Researcher: The target is an NlpC/P60 domain-containing protein from Limnobacter.

Target sequence: MGNQFLENSGQGIVAESMRVYQLVDGRKYIWGGKTLDGFDCSGFVGYVFSNLFPEKKSHFLTDVQGFINSKLFETVDVARPGDIIVFPSVDGFVNHIGIVVDDERWIGSQSSTGVAYVKFSNRFWGKRRHYFRRLITYSAQSISSYTSNVSFSHV

Starting minibinder: SLIETLLRMAEDAGEEQRQDVLENVKAALRRLEAEGGSGEGQAYRQALIRAQRTFIRLFEEADAQKQQRVIDRFIRFLRRLLARLNQ

The predicted pose of the binder on its target:
Amino acid sequence: MGNQFLENSGQGIVAESMRVYQLVDGRKYIWGGKTLDGFDCSGFVGYVFSNLFPEKKSHFLTDVQGFINSKLFETVDVARPGDIIVFPSVDGFVNHIGIVVDDERWIGSQSSTGVAYVKFSNRFWGKRRHYFRRLITYSAQSISSYTSNVSFSHV
Amino acid sequence: SLIETLLRMAEDAGEEQRQDVLENVKAALRRLEAEGGSGEGQAYRQALIRAQRTFIRLFEEADAQKQQRVIDRFIRFLRRLLARLNQ
Repeated sequence: MGNQFLENSGQGIVAESMRVYQLVDGRKYIWGGKTLDGFDCSGFVGYVFSNLFPEKKSHFLTDVQGFINSKLFETVDVARPGDIIVFPSVDGFVNHIGIVVDDERWIGSQSSTGVAYVKFSNRFWGKRRHYFRRLITYSAQSISSYTSNVSFSHV
Repeated sequence: SLIETLLRMAEDAGEEQRQDVLENVKAALRRLEAEGGSGEGQAYRQALIRAQRTFIRLFEEADAQKQQRVIDRFIRFLRRLLARLNQ
């Protein structure tokens, strides 16, 4: 039950990421961009999550630091599809963010390419410090208040 | 060191990361300028600041084909600066 919710949410996040990619393929990165006219890195991630979880939209209209600090996510050791990949600003570099697609790739809006797939083996990104965060499922809460106690008591 | 970190980042960049190199150099420069500094490392600090400023100007003036040459020049300068620091 719980694992299926996480996998379904993860696969939904990946599917939406790919749908948005198809809509903006070939468009340039726009600093501060949060719409289909063009995205910055956090704008792309926020758009995807906002579409899937509109009741939490205000939490996803944020910058990378907002995703780093968000209580809607938990840091995880092993990436799954639909997790966010976070590159903190260690060493003074610009922080960055994307969405894990599978065990080989993530997707994000990058200054040089706009929204693109990136392999974890990429020399530039793969050698940077990064970690993963997973949306803490609120599906148990959104299923109904009728069953909310069952969801929390089984965590 | 910051010189080593900038060097590795620039060396690892392919064509699809050239703009990301620019953004990281700008961010590192802003941090370096904001931290201030005095003492024995000031000459190297100022040399690095000037190199980052020069890189940013030349990169922003360059078309796509020239941008790699600007990155390559930056890499060579950072290697020379690092070599002097290690003497």

Modeller: Every effect described here rests on a model's assessment of a predicted interface, so structures and outcomes alike are computed, not measured.

Researcher: The first trial changes the binder by A13→V + R31→L. What happens?

Modeller: The variant is far less likely to bind, by the model, and the starting design stays. Binder A13 sits in a loop against target F124, while R31, in helix 2, rests on target G92. With both replaced, the model cannot place the binder reliably. A branched valine may crowd the aromatic ring where alanine's methyl group fits, but this trial cannot separate the two changes.

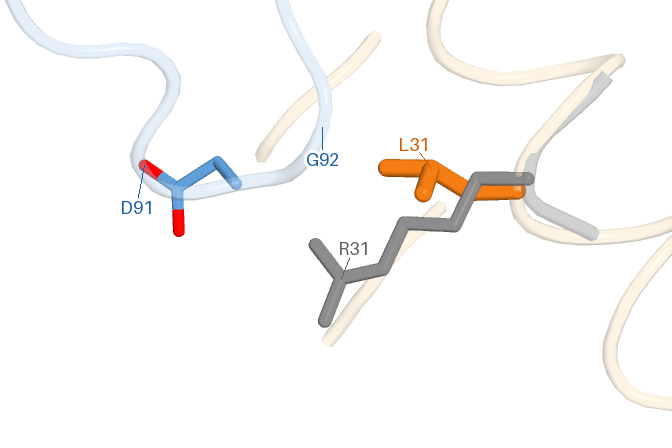
R31→L is overlaid on the earlier design's pose near target D91 and G92, with the old side chain gray, the new one orange and target residues blue. Each close-up shows one of several predicted models, with close polar atoms joined by dashes; the text follows the consensus of the predictions, so the two can differ.

Researcher: What about E23→D, in helix 2?

Modeller: It is predicted to bind more tightly. The glutamate only grazes target V94 and S111, whereas the aspartate forms a hydrogen bond with S111. The charge is the same and the side chain is a carbon shorter, which probably puts the carboxylate at a better distance from the serine. This becomes the best design so far.

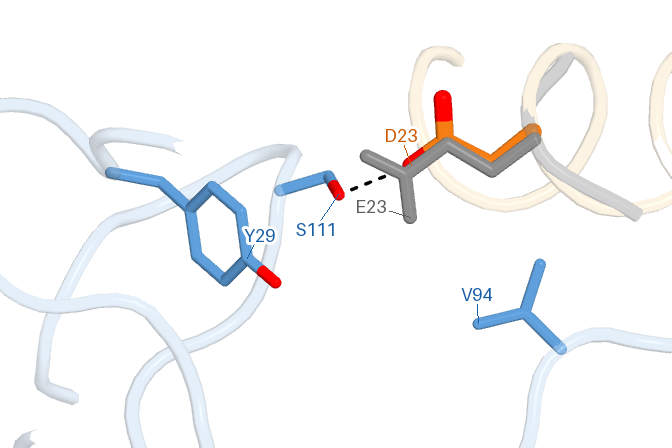
E23→D is shown with target Y29, V94 and S111.

Researcher: Building on that, how does L7→I fare in helix 1?

Modeller: Predicted binding is about the same, so leucine stays. Neither side chain makes a lasting contact with the target, and exchanging one hydrophobic residue for another of equal size seems to matter little here.

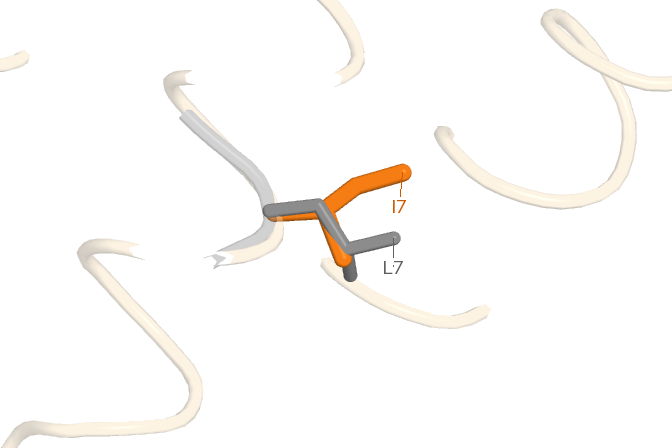
L7→I is shown, with no target residue near enough to draw.

Researcher: And D12→K + A27→L?

Modeller: By the model, that pair makes binding much less likely, and it is dropped. Binder D12, in helix 1, forms salt bridges with target R123 and K127, while A27, in helix 2, just brushes target G92 and V94. The variant has no dependable bound arrangement. Lysine would bring a positive charge up to positive target side chains, so repulsion is a plausible cause, though the bulkier leucine could also contribute.

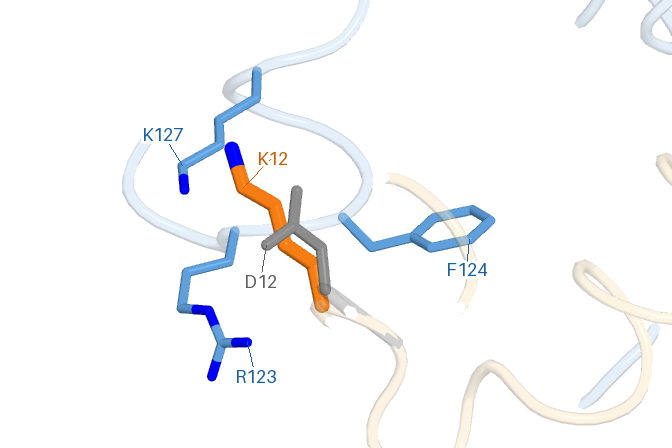
D12→K is overlaid on the earlier design's pose beside target R123, F124 and K127.

Researcher: What does R18→V do in helix 2?

Modeller: It leaves the design far less likely to bind, by the model, so arginine is kept. In the best design so far, the backbone of binder R18 hydrogen-bonds to target S112. With valine, the binder's placement becomes uncertain. Valine has the same backbone groups, so the effect may be indirect: losing the long, positive side chain could alter how this stretch sits against the target.

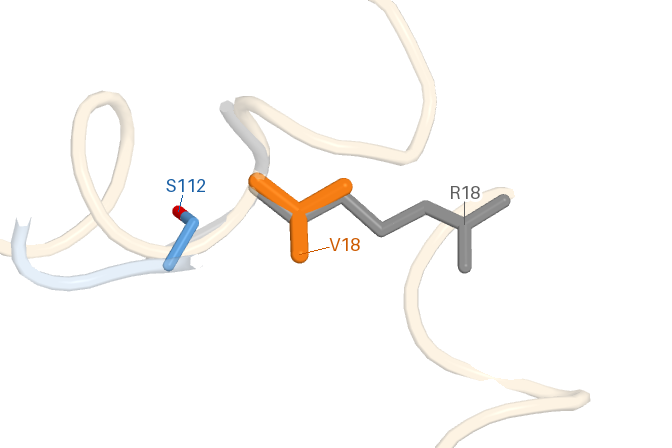
R18→V is overlaid on the earlier design's pose next to target S112.

Researcher: How about E16→P, in the loop before that helix?

Modeller: The model rates binding as much less likely, and the change is discarded. Binder E16 lies against target T113 and uses its backbone to hydrogen-bond with target S112. No convincing complex emerges with proline. Its ring restricts the backbone and removes the amide hydrogen, which may distort the loop, although losing the glutamate side chain could matter as well.

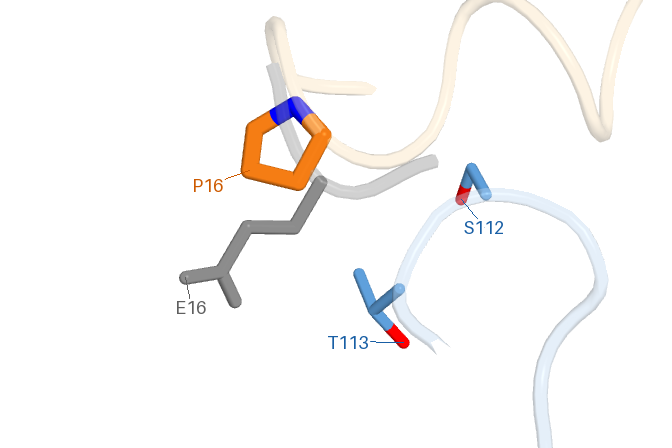
E16→P is shown with target S112 and T113.

Researcher: What happens with D12→E?

Modeller: This variant is far less likely to bind, by the model, and aspartate stays. Binder D12 lies against target R123 and K127 and pairs with their charges, but with glutamate the model cannot settle on a binding position. Since the negative charge is preserved, I infer that side-chain length matters too.

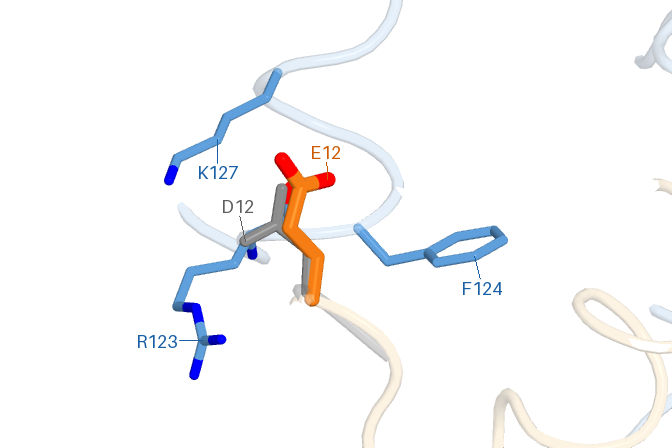
D12→E is overlaid on the earlier design's pose with target R123, F124 and K127.

Researcher: And R18→E?

Modeller: Binding becomes much less likely in the model, so R18 is retained. Its backbone hydrogen bond to target S112 cannot be assessed in the variant, whose docking is unreliable. Valine and glutamate both remove arginine's positive charge and long reach, either of which might help organize this region. The backbone contact alone does not explain the preference.

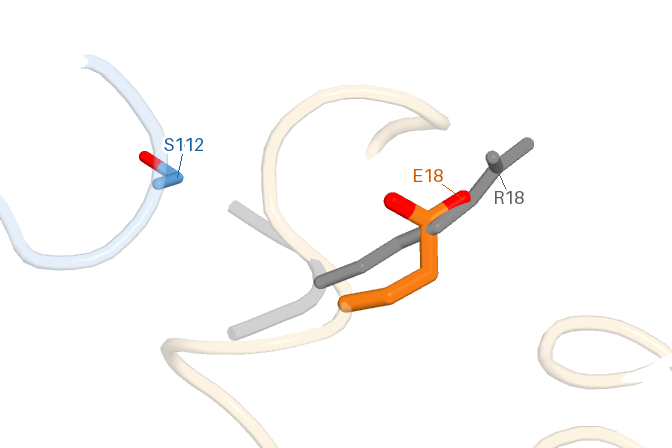
R18→E is shown beside target S112.

Researcher: What comes of Q42→E, in helix 3?

Modeller: The prediction is tighter binding, and E42 joins D23 in the best design so far. Neither glutamine nor glutamate stays in touch with the target here. Elsewhere, however, binder D20 now rests against target W125. The added negative charge may shift the binder slightly or act over a distance, but no direct contact at position 42 accounts for the gain.

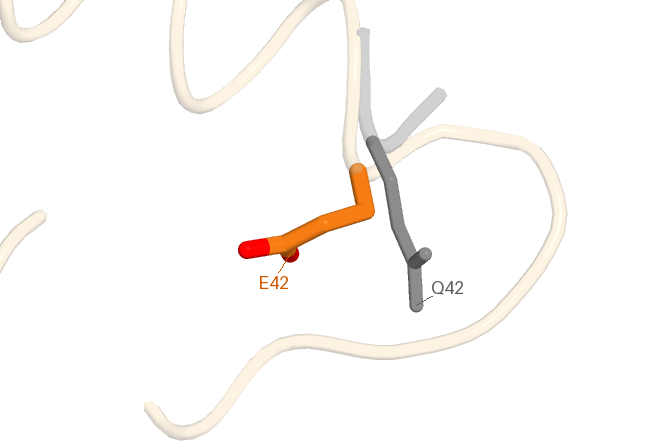
Q42→E is shown, with no target residue close enough to appear.

Researcher: How does L7→I + R8→E turn out?

Modeller: Together they are predicted to make the design bind more tightly, and both are carried forward. In helix 1, binder position 7 still has no persistent target contact. R8 has none either, but E8 comes into light contact with target K127. Replacing a positive charge with a negative one near that lysine plausibly helps. L7→I alone makes little difference in an earlier design, which points toward R8→E, but no trial isolates that change.

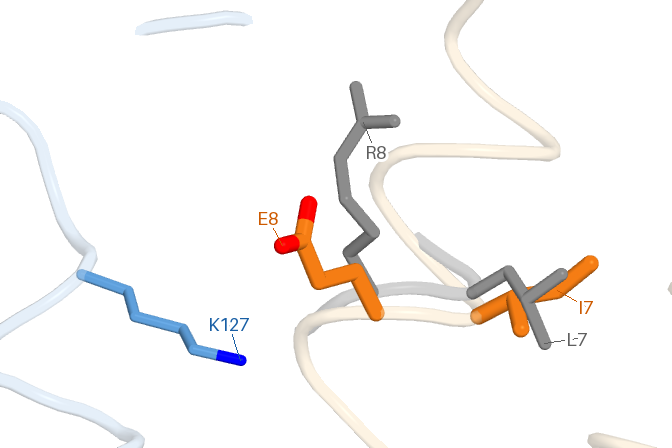
L7→I + R8→E is shown with target K127.

Researcher: What about A13→D, in the loop?

Modeller: By the model, it is far less likely to bind, so alanine remains. Binder A13 touches target F124, and the aspartate variant cannot be positioned with confidence. A carboxylate is costly to shield from water against a nonpolar ring. Aspartate is also larger than alanine, as is the valine in the earlier pair, so limited room would fit both results.

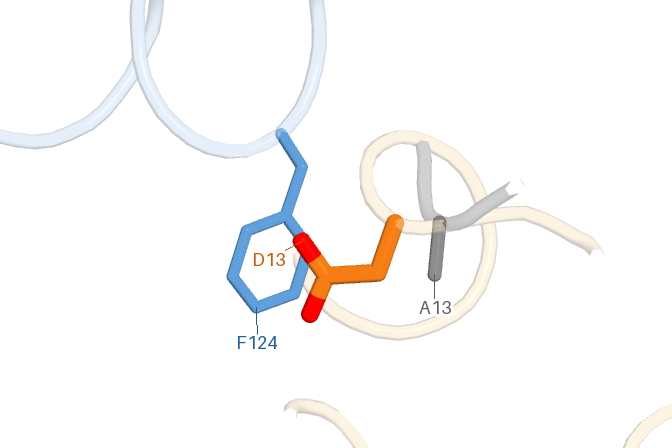
A13→D is overlaid on the earlier design's pose beside target F124.

Researcher: And E16→L + V21→A?

Modeller: The pair is much less likely to bind, by the model, and neither change is kept. Beforehand, binder E16 contacts target S112 and T113, and V21, in helix 2, skims target F124. Afterward there is no trustworthy complex to inspect. Leucine, like proline, removes the loop's glutamate, which may suit this polar patch. Shrinking V21 could also loosen local packing, so the cause stays open.

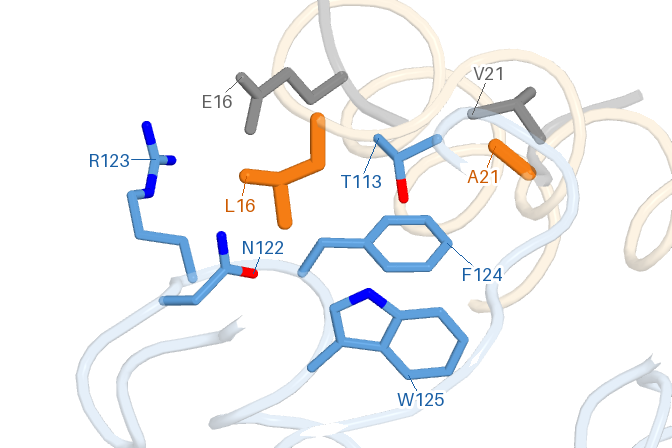
E16→L + V21→A is overlaid on the earlier design's pose with target T113, N122, R123, F124 and W125.

Researcher: What is the effect of M9→I, in helix 1?

Modeller: It is predicted to bind far more weakly, so methionine stays. Both side chains nestle against target F93 and F124, but with isoleucine, binder D20 loses a hydrogen bond it has to target S111 in the best design so far. Flexible methionine probably adapts to the rings, while isoleucine, branched near the backbone, may nudge the binder out of alignment. Touching the same residues does not guarantee the same fit.

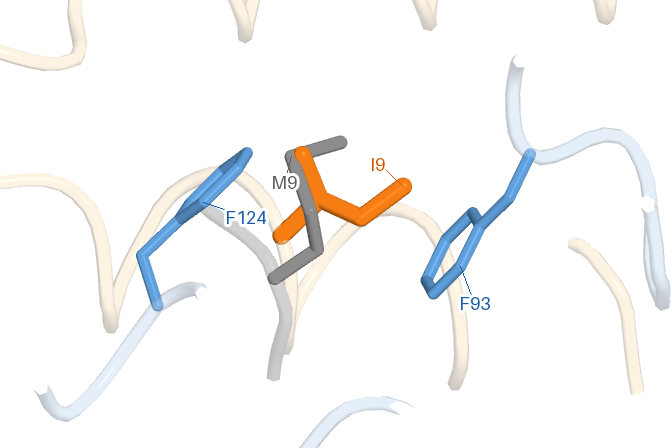
M9→I is shown with target F93 and F124.

Researcher: How does D20→F do in helix 2?

Modeller: The model makes it far less likely to bind, and it is set aside. Binder D20 hydrogen-bonds to target S111 and S112, also reaches S112 through its backbone, and lies against target F124 and W125. The phenylalanine variant has no well-defined place on the target. Despite the aromatic neighbours, this spot seems to need a small polar group: a phenyl ring takes more room and cannot replace the carboxylate's hydrogen bonds.

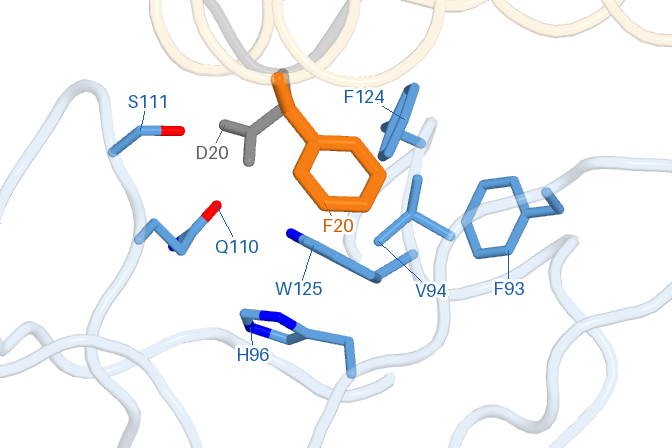
D20→F is shown among target F93, V94, H96, Q110, S111, F124 and W125.

Researcher: What about R31→V?

Modeller: Modelled binding is essentially unchanged, and arginine is retained. Binder R31 leans on target G92, which valine only just reaches, while binder D12 gains contact with target F124. The arginine therefore looks dispensable. That casts suspicion on A13→V in the first trial, although the replacement at position 31 and the surrounding design both differ there.

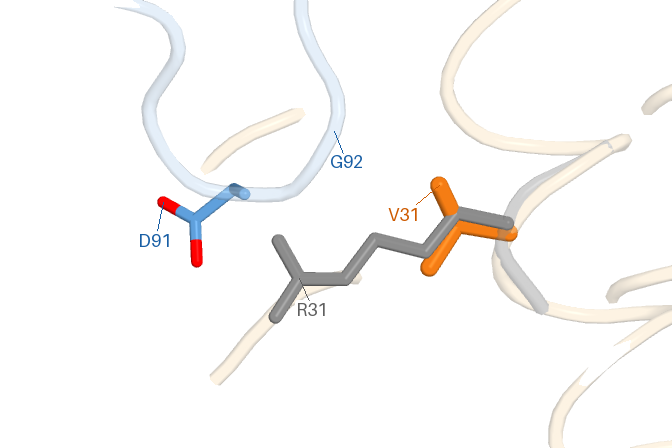
R31→V is shown near target D91 and G92.

Researcher: What does D12→E do now that the binder carries I7, E8 and E42?

Modeller: The design is predicted to bind more weakly, though the drop is smaller than in the earlier trial of this change. This time the complex is defined: E12 keeps the salt bridges to target R123 and K127 and also touches target F124. Binder R18 gains a backbone hydrogen bond to target S112, but binder D20 loses its bond to target S111. The longer side chain may preserve the charge pairing at the expense of fit elsewhere. Aspartate stays.

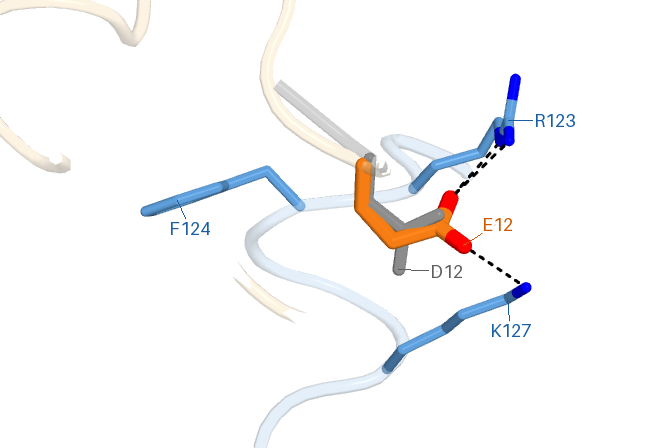
D12→E is shown with target R123, F124 and K127.

Researcher: And Q17→T, in the loop?

Modeller: It is about as likely to bind, by the model, so glutamine is kept. Either residue sits against target F124. With threonine, binder E16 gains a hydrogen bond to target N122 but gives up its contacts with target S112 and T113. Binder V21 also settles against F124, while A13 loses touch with it. The gains and losses appear to cancel.

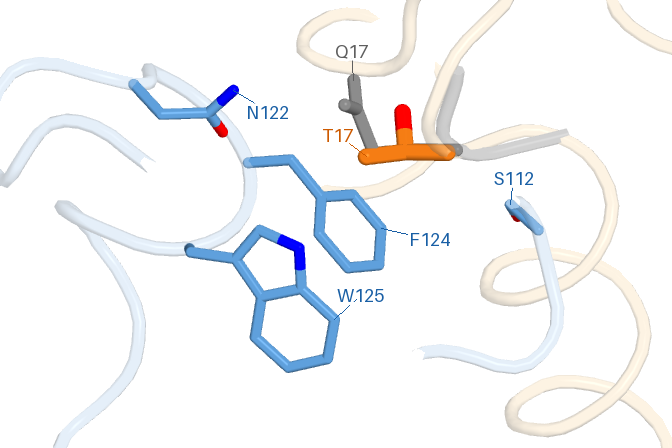
Q17→T is shown with target S112, N122, F124 and W125.

Researcher: Which design is best overall?

Modeller: The one carrying L7→I + R8→E + E23→D + Q42→E. It is predicted to bind far more tightly than the starting design, and the model is confident of its interface.

Final sequence: SLIETLIEMAEDAGEEQRQDVLDNVKAALRRLEAEGGSGEGEAYRQALIRAQRTFIRLFEEADAQKQQRVIDRFIRFLRRLLARLNQ

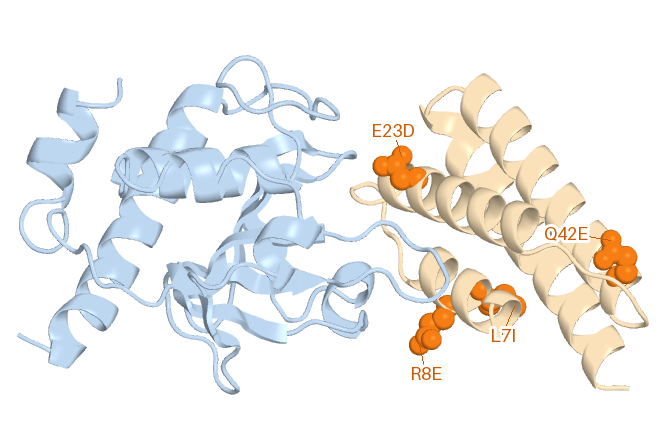
The whole final complex is shown with the target pale blue, the binder pale orange and the side chains that differ from the start as orange spheres.

Researcher: What does this target want from a binder?

Modeller: The predictions favor close nonpolar packing on its aromatic side chains, with short acidic residues alongside. Target F93 is covered by binder T5, L6, M9, N24 and A28, and target F124 by binder M9, A13, Q17 and D20. Among the residues tried, flexible methionine is preferred at position 9 and small alanine at 13.

Aspartate is favored at binder positions 12, 20 and 23. D12 pairs with target R123 and K127, D20 hydrogen-bonds to target S111 and S112, and D23 also engages S111. The backbones of binder E16 and Q19 bond to S112 as well. Binder T5 hydrogen-bonds to target D91, and binder N24 to the backbone of target V94, though no trial tests either. Outside the main contacts, the predictions favor glutamate at binder position 42, and glutamate at 8 together with isoleucine at 7. Position 17 tolerates threonine, and 31 tolerates valine.

They argue against lengthening the binder's acid at 12, and probably against reversing its charge. They also disfavor isoleucine at 9, a larger or charged residue at 13, proline at 16, replacing R18 with valine or glutamate, and trading D20's hydrogen bonds for aromatic bulk.